The binder covers a mostly helical surface of a TadE-like domain-containing protein from Nocardioides. This surface is hydrophobic near the target's N-terminus, passes through a cluster of aromatic side chains, and ends in a polar region rich in arginine. The binder is a 73-residue minibinder with two helices.

Target sequence: MPLLFLILFGTLQYGFYFFSLQAGNQAAREAARRAAVGDMPTCTAFVDYVKSRVGRANFGNTITVKRTYTNAAPNTLPATEVGDLVTVTVSYRSIDMNVPFIPTPGGTAQIETSADTRVERVEALPAVAPETCS

Starting binder sequence: KIIRIILKIIALIRFQFYLQQKLQQEIEERRQRAQNEEEQEKAEEEIKELQDKFFDEMIKANIETIIEVMREL

Structure prediction before any mutation:
């Protein structure tokens, strides 16, 4: 029965989408926590960490990772200080099964999650200031 | 029959919802238990393993439901 298969595959697509959304939220939150303690100052190491935390939830699709630092004081030099805001944004697509007559969650199965936290330590940072990723 | 297929799809929906809620509960419990940085790191590794396990459970349930539906045809 074609209608029942549409309902079945719609169910699979929405289930995978919400799992991917949860995984992105957790990846962004944990990555921000690690950045807040000065871990992974290079962009390459940070992006690799976020990709490992997303795991299989991107279904092989490209993951875009942004990390930015906003100084607590506007005239603060680029060096990261305790109290600065680190923002991590993780973007990728979940599975899009293109089920007819059933709207794809997130439009095109797009996931975009972010987490903010304040820098807790600067003593854990290596000699090189943390990079902004974009 | 059609009724049995509908019941299997409903069971899948309920199971997917249960998995999502259970995963969130397990994650929150581990984060609340962690009292220091060492325990936080251990908790995050356990959370990563839980996410992987629940992903596998979802795939397994999806495949089993597909097979059961095809048998009813």
């Amino acid at each position: 029965m074609p209608l029942l298969f549409l309902i079945l595959f719609g169910t699979l697509q929405y289930g995978f989408y919400f799992f991917s959304l949860q995984a992105g939220n957790q990846a962004a939150r944990e990555a921000a926590r690690r950045a807040a303690v000065g871990d992974m100052p290079t962009c390459t190491a940070f992006v690799d960490y976020v990709k490992s935390r997303v795991g299989r939830a991107n279904f092989g699709n490209t993951i875009t990772v942004k990390r930015t630092y906003t100084n607590a004081a506007p005239n603060t030099l680029p060096a990261t200080e305790v109290g600065d805001l680190v923002t991590v944004t993780v973007s990728y697509r979940s599975i899009d099964m293109n089920v007819p007559f059933i709207p794809t969650p997130g439009g095109t199965a797009q996931i975009e999650t972010s987490a903010d936290t304040r820098v807790e330590r600067v003593e854990a940072l290596p000699a090189v200031a943390p990079e902004t990723c974009s | 029959k059609i009724i049995r297929i509908i019941l299997k799809i409903i069971a899948l929906i309920r199971f997917q919802f249960y998995l999502q809620q259970k995963l969130q509960q397990e994650i929150e419990e581990r984060r609340q238990r962690a009292q220091n940085e060492e325990e936080q790191e251990k908790a995050e590794e356990e959370i990563k393993e839980l996410q992987d396990k629940f992903f596998d459970e979802m795939i397994k349930a999806n495949i089993e439901t597909i097979i059961e539906v095809m048998r009813e045809l």

All structures and outcomes here are computed, so the labels reflect predicted interface quality and not measured affinity. Each round makes its substitutions in the incumbent, the best design so far, and is compared with it.

## Round 1: Q16I

Q16I, in the binder's first helix, is predicted to impair binding. The glutamine only grazes target T11, L12 and G15, and the isoleucine variant cannot be placed on the target with confidence. A nonpolar side chain might seem suited to these neighbours, but without a reliable structure the result has no explanation in contacts. The starting design remains the incumbent.

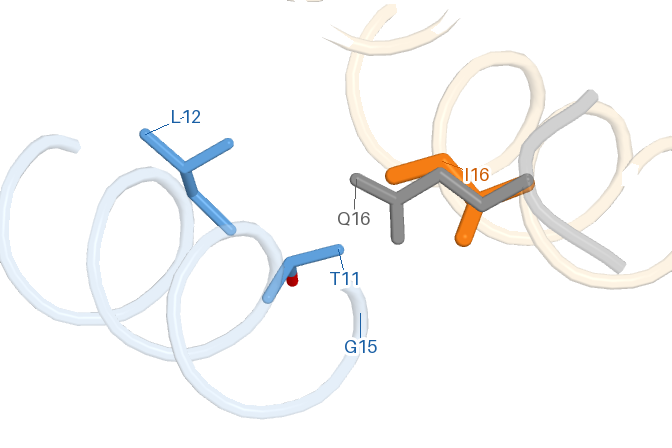
Q16I beside target T11, L12 and G15, with the old side chain in gray, the new one in orange and target residues in blue. Throughout, dashed lines are the polar contacts of just the one model drawn; the text counts only contacts that most of the models share.

## Round 2: I5Y

I5Y, near the start of the first helix, ranks worse. The isoleucine rests against target L4, and the tyrosine keeps that contact while also reaching target M1. Far away, binder E41 loses its salt bridge to target R33, and binder R31 stops packing against target R29. The larger ring may shift how the binder lies along the surface. I5 stays.

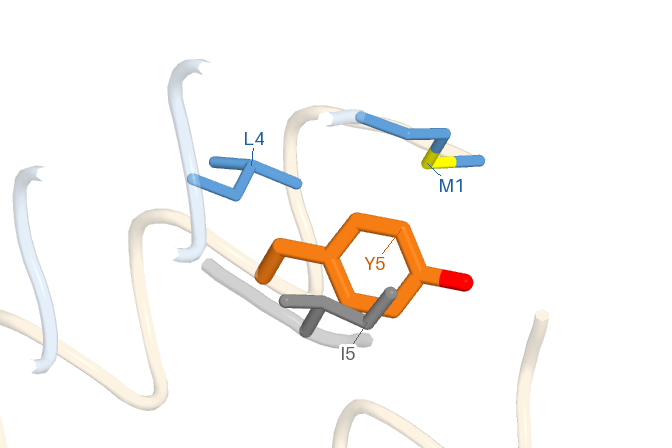
I5Y with target M1 and L4.

## Round 3: E44D and Q51I

E44D and Q51I, both in the second helix, are together predicted to improve binding. The glutamate at 44 forms a salt bridge with target R53. The shorter aspartate pairs with target R33 instead and adds a hydrogen bond to target Q26, though both acids lie close to the like-charged target E30.

At 51, the glutamine touches target Q26 and hydrogen-bonds to target R53. Isoleucine gives up the bond and packs against target A23 as well as Q26, plausibly a better match for the small nonpolar alanine. Binder Q16 also gains a hydrogen bond to the backbone of target T11. The credit cannot be divided between the substitutions, and both enter the new incumbent.

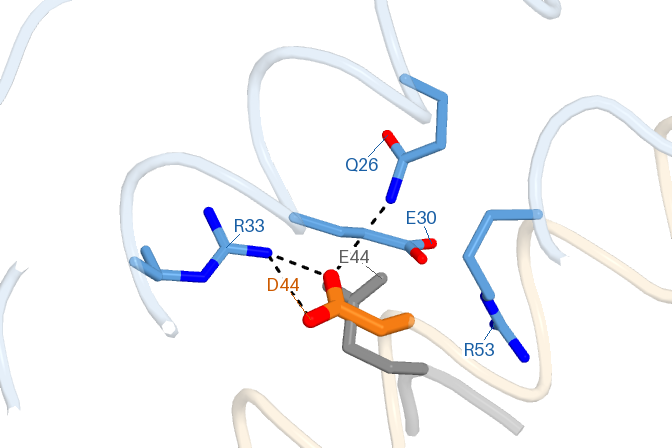
E44D among target Q26, E30, R33 and R53.

## Round 4: Q20R and L23W

Q20R and L23W, in the first helix, are predicted to be tolerated as a pair, with little change in rank. Arginine lies against target F18 as the glutamine does. Tryptophan loses the leucine's contact with target Q22 and finds no lasting partner, while binder Q24 gains a hydrogen bond to that residue. These changes may offset one another, and the incumbent is kept.

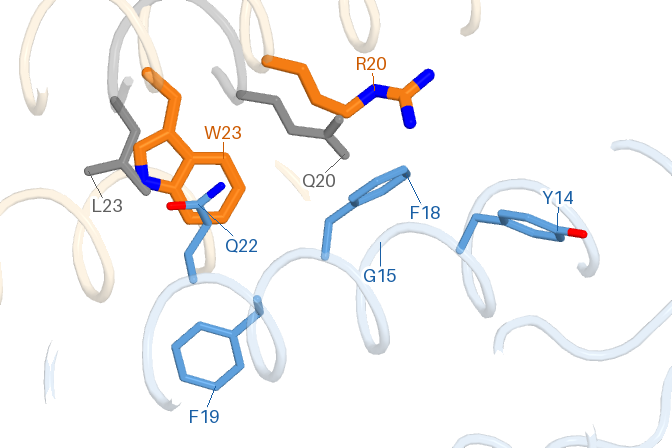
Q20R and L23W near target Y14, G15, F18, F19 and Q22.

## Round 5: I9F and D44T

I9F in the first helix and D44T in the second are strongly disfavored by the calculation. Phenylalanine extends the isoleucine's contact with target L4 to I7 and L8. Threonine still touches target E30 but lacks the aspartate's hydrogen bond to target Q26 and salt bridge to target R33. Losing those links is a plausible cause, although the bulkier ring at 9 could also contribute. Neither substitution is kept.

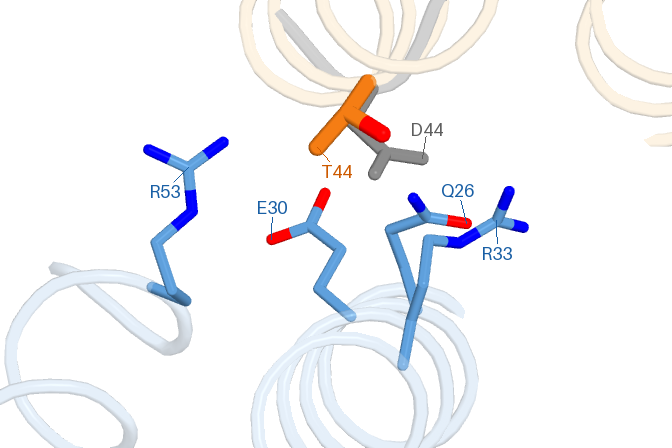
D44T with target Q26, E30, R33 and R53.

## Round 6: I13L and D44L

I13L in the first helix, combined with D44L in the second, ranks far worse. Position 13 packs against target T11 with either side chain. Leucine at 44 touches target E30 and makes a backbone hydrogen bond with target R53, but the links to target Q26 and R33 disappear again. A nonpolar residue probably suits this charged patch poorly, yet I13L may share the blame. The incumbent stands.

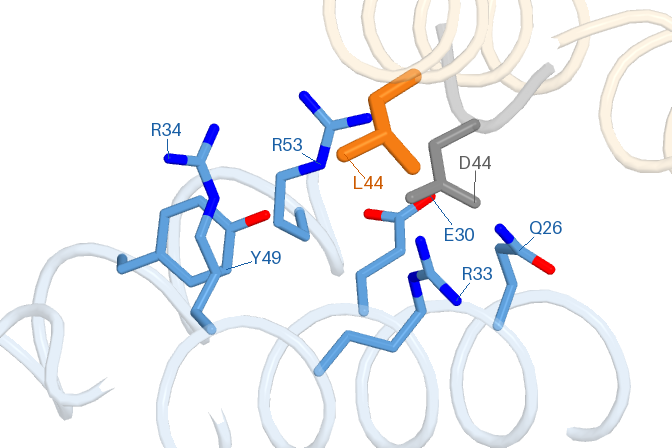
D44L surrounded by target Q26, E30, R33, R34, Y49 and R53.

## Round 7: D52E

D52E, in the second helix, is predicted to be advantageous. The aspartate has only a backbone hydrogen bond with target R56. Glutamate, one methylene longer, forms a salt bridge with that arginine and packs against target F19. Since the charge is unchanged, the extra reach is the likely benefit. E52 is carried forward.

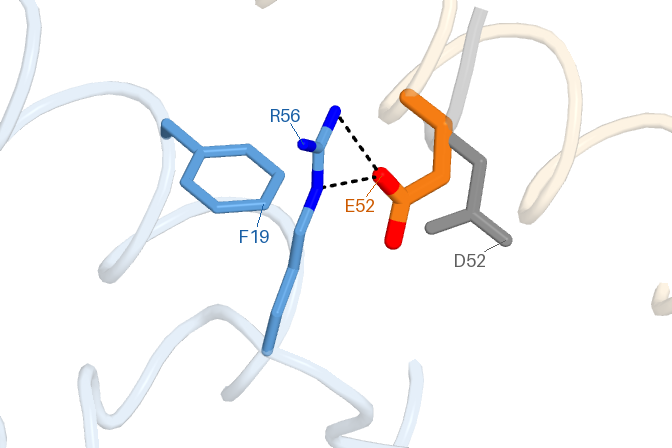
D52E beside target F19 and R56.

## Round 8: Q20D

Q20D, in the first helix, is predicted to impair binding severely. Both side chains touch target F18, but the variant loses packing elsewhere, between binder I9 and target L8, binder L23 and target F18, and binder I51 and target Q22. A short, negatively charged side chain may sit poorly against an aromatic ring, where the longer glutamine and arginine are accommodated. Aspartate is also less comfortable within a helix. Q20 is retained.

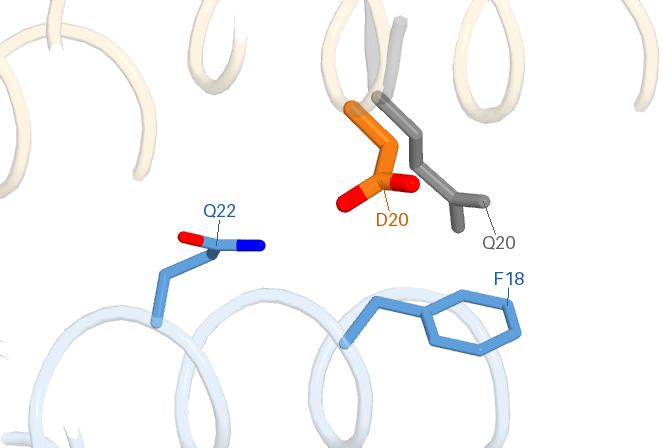
Q20D near target F18 and Q22.

## Round 9: F55A

The calculation disfavors F55A, in the second helix. The phenylalanine nestles among target F16, F19, R56 and F59, whereas alanine reaches only F19. The salt bridges from binder E52 and D56 to target R56 vanish too. The ring therefore appears both to fill an aromatic pocket and to help position the arginine for its acidic partners. F55 stays.

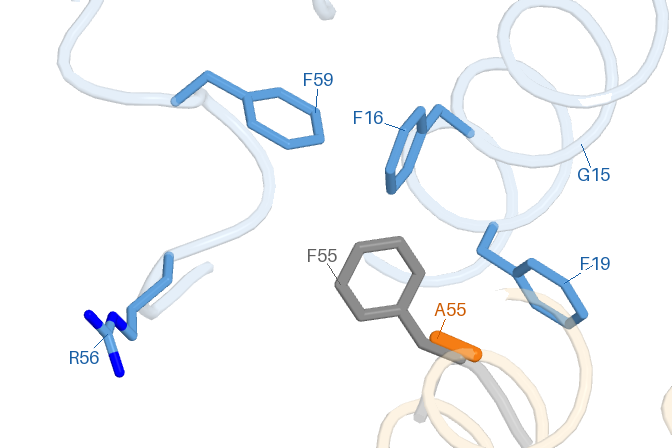
F55A with target G15, F16, F19, R56 and F59.

## Round 10: E52M

E52M, in the second helix, is predicted to be tolerated and leaves the rank about the same. Methionine preserves the packing against target F19 but cannot form a salt bridge with target R56, and binder D56 loses its own bridge to that arginine. Binder K48 gains a hydrogen bond to the backbone of target S52. Taken with round 7, this suggests that reaching F19 matters more at 52 than carrying a charge. The incumbent keeps its glutamate.

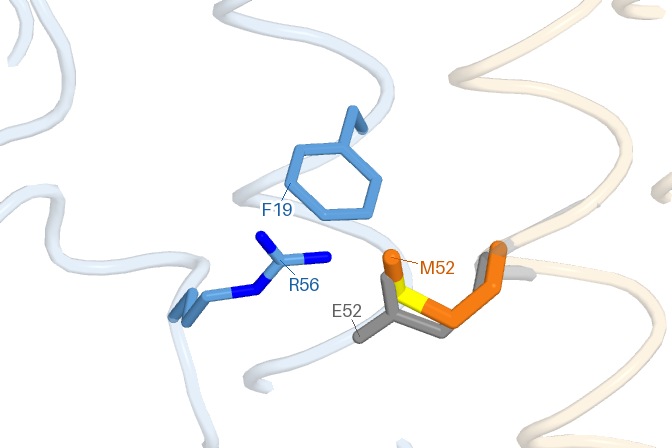
E52M beside target F19 and R56.

## Round 11: F55M

F55M ranks worse. Methionine at this second-helix position touches target F19, A57 and F59, but loses the phenylalanine's contacts with target F16 and R56. Binder E52 also comes away from target F19. A flexible hydrophobic chain seems an incomplete replacement for a flat ring in this pocket, and it is not adopted.

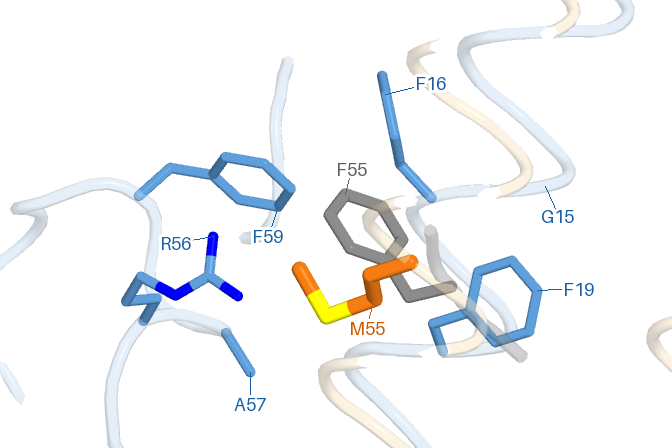
F55M among target G15, F16, F19, R56, A57 and F59.

## Round 12: I51V and M70Y

I51V and M70Y, both in the second helix, together leave predicted binding essentially unchanged. In the incumbent, I51 packs against target F19, Q22 and A23, and the smaller valine keeps F19 and A23. Near the binder's C-terminus, M70 rests on target F5, which the tyrosine only brushes. The lost contacts appear dispensable, at least in this combination. The incumbent is unchanged.

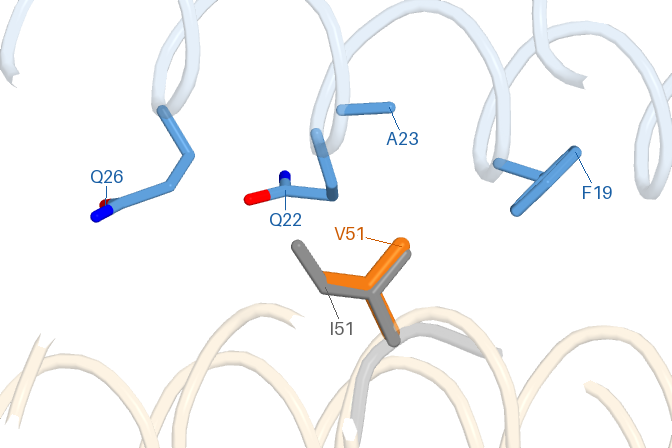
I51V with target F19, Q22, A23 and Q26.

## Round 13: I51R

I51R, in the second helix, is predicted to be damaging. Arginine keeps the contacts with target F19 and A23, loses Q22, and adds a salt bridge to target E30 and a hydrogen bond to the backbone of target R53. It also brings its positive charge close to that of R53, and binder Q16 loses its hydrogen bond to target T11. Repulsion and the poor fit of a long side chain may outweigh the new bonds. I51 remains.

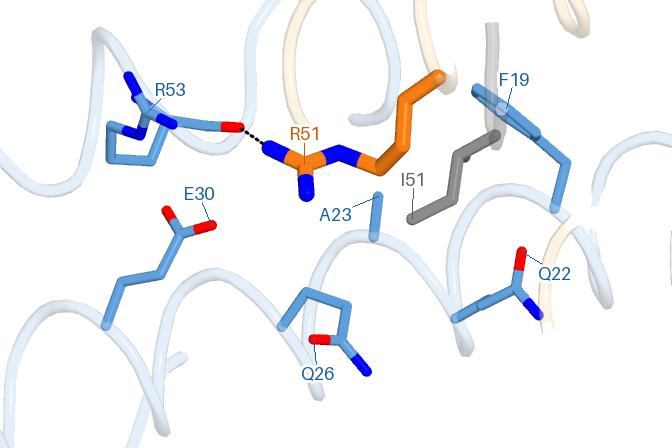
I51R among target F19, Q22, A23, Q26, E30 and R53.

## Round 14: I51L

I51L, at the same site, is disfavored by the calculation. Leucine touches target Q22 and A23 but not F19, and the binder's first helix loses contacts with target M1, T11 and F18. Leucine and isoleucine are isomers, so shape is the likely issue. Isoleucine and valine both branch next to the backbone, while leucine and arginine do not. The incumbent keeps I51.

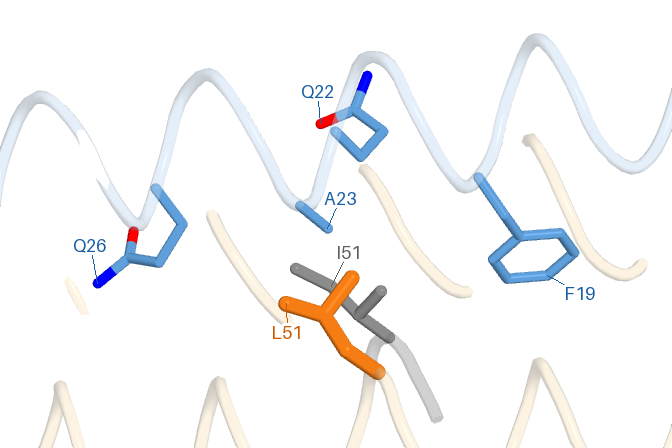
I51L with target F19, Q22, A23 and Q26.

## Round 15: I13T

I13T, in the first helix, is predicted to be highly damaging. The isoleucine lies only loosely against target I7 and T11, and threonine just grazes T11, a difference too small to explain so large a drop. Further along, binder L23, I51 and E52 lose their packing with target F18, Q22 and F19, respectively. I13 may support the binder's fold or its seating on the target, which would also fit round 6. It is retained.

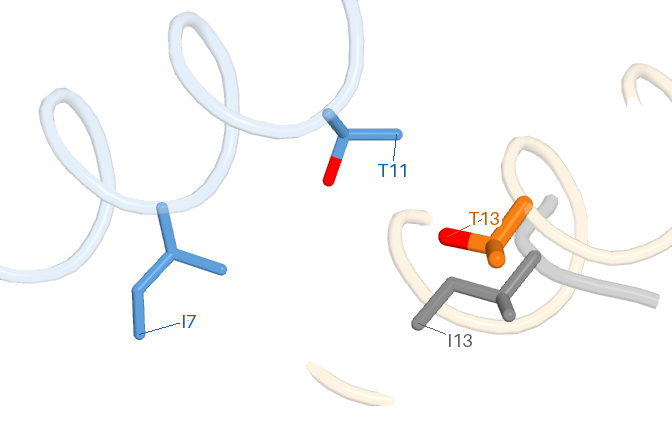
I13T near target I7 and T11.

## Round 16: F55W

F55W, in the second helix, is predicted to impair binding. Tryptophan keeps the phenylalanine's contacts with target F16, F19, R56 and F59 and adds A57. However, binder I51 and E52 both lose their packing against target F19, although binder L23 and M58 gain it. The larger ring seems to crowd the site and rearrange its neighbours. F55 stays.

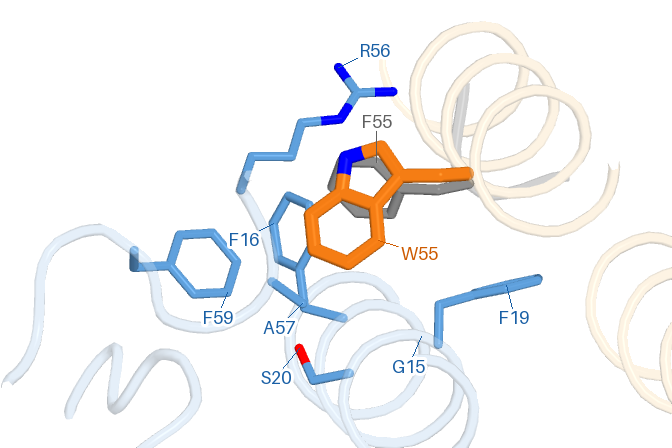
F55W among target G15, F16, F19, S20, R56, A57 and F59.

## Round 17: M58S

M58S, in the second helix, ranks about level with the incumbent. The methionine packs against target G15, which serine scarcely reaches. Nearby, binder I59 gains contact with target L12, and binder N62 and T65 with target L8, while binder L12 and Q16 let go of target T11. The gains may balance the losses. M58 is kept.

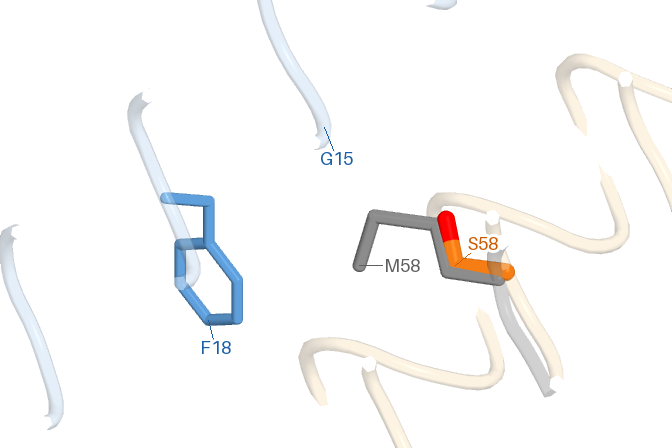
M58S beside target G15 and F18.

## Round 18: I2M

I2M, at the start of the first helix, is favored by the calculation. Both residues pack against target M1, and no other contact changes, so the contacts do not explain the gain. The flexible methionine may simply settle more easily against the end of the target chain. M2 joins the incumbent.

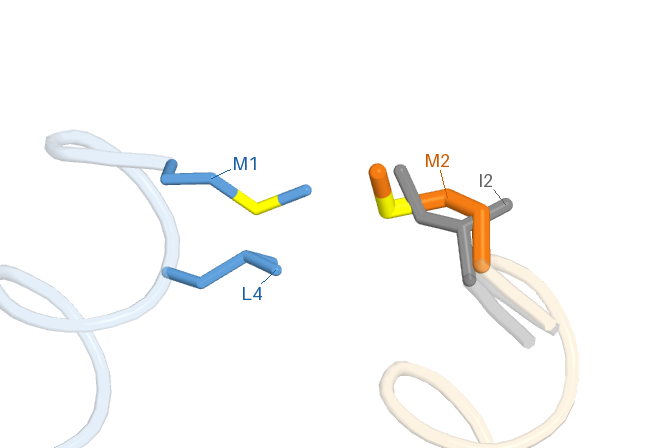
I2M with target M1 and L4.

## Round 19: F55W

F55W, now made in the incumbent carrying M2, again ranks worse. Tryptophan adds target S20 and A57 to the phenylalanine's partners. As before, binder I51 and E52 lose target F19, and this time binder F54 also loses target F18. The repeat supports the inference that the larger ring disturbs the surrounding packing. F55 is retained.

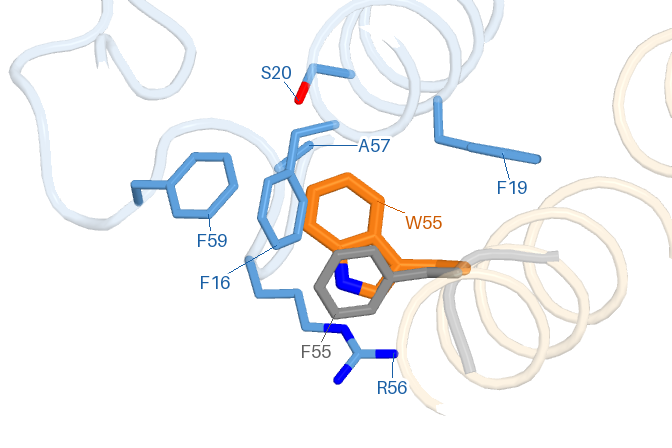
F55W with target F16, F19, S20, R56, A57 and F59.

## What the predictions favor

The best design is the incumbent from round 18, carrying I2M, E44D, Q51I and D52E. It ranks far better than the starting design, and its interface is predicted with confidence.

Final binder sequence: KMIRIILKIIALIRFQFYLQQKLQQEIEERRQRAQNEEEQEKADEEIKELIEKFFDEMIKANIETIIEVMREL

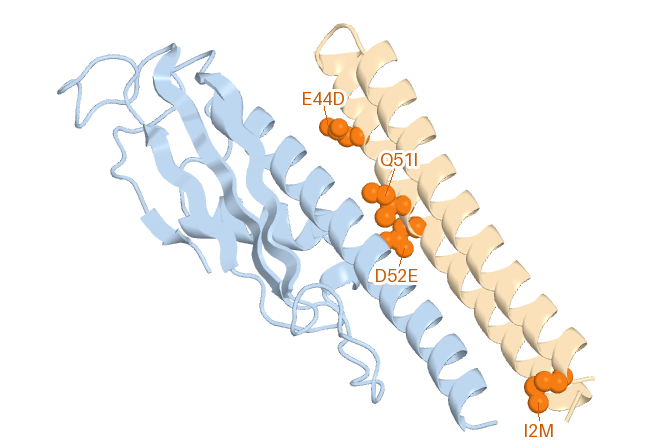
The whole final complex, with the target in pale blue, the binder in pale orange and the side chains that differ from the start as orange spheres.

At the target's hydrophobic end, from M1 to L12, the modelled binder presents mostly aliphatic side chains. The predictions favor methionine at binder position 2, isoleucine over tyrosine at 5, and keeping I13 and Q16 even though their contacts look modest.

At the polar end, the favored design has aspartate at binder position 44, linking target Q26 and R33. Both variants that replace it with an uncharged residue rank far worse, though each carries a second substitution.

The clearest preferences surround the target's aromatic cluster of F16, F18, F19 and F59. Binder position 55 is best served by phenylalanine, ahead of alanine, methionine and tryptophan. Position 51 suits a compact, β-branched side chain against target F19 and A23, rather than leucine or arginine. Position 52 appears to need enough length to reach target F19, which glutamate and methionine both provide. Aspartate is best avoided at binder position 20, beside target F18, whereas position 58 accepts a small polar residue. Throughout, the predictions favor side chains that fit alongside their neighbours over larger ones that merely touch more of the target.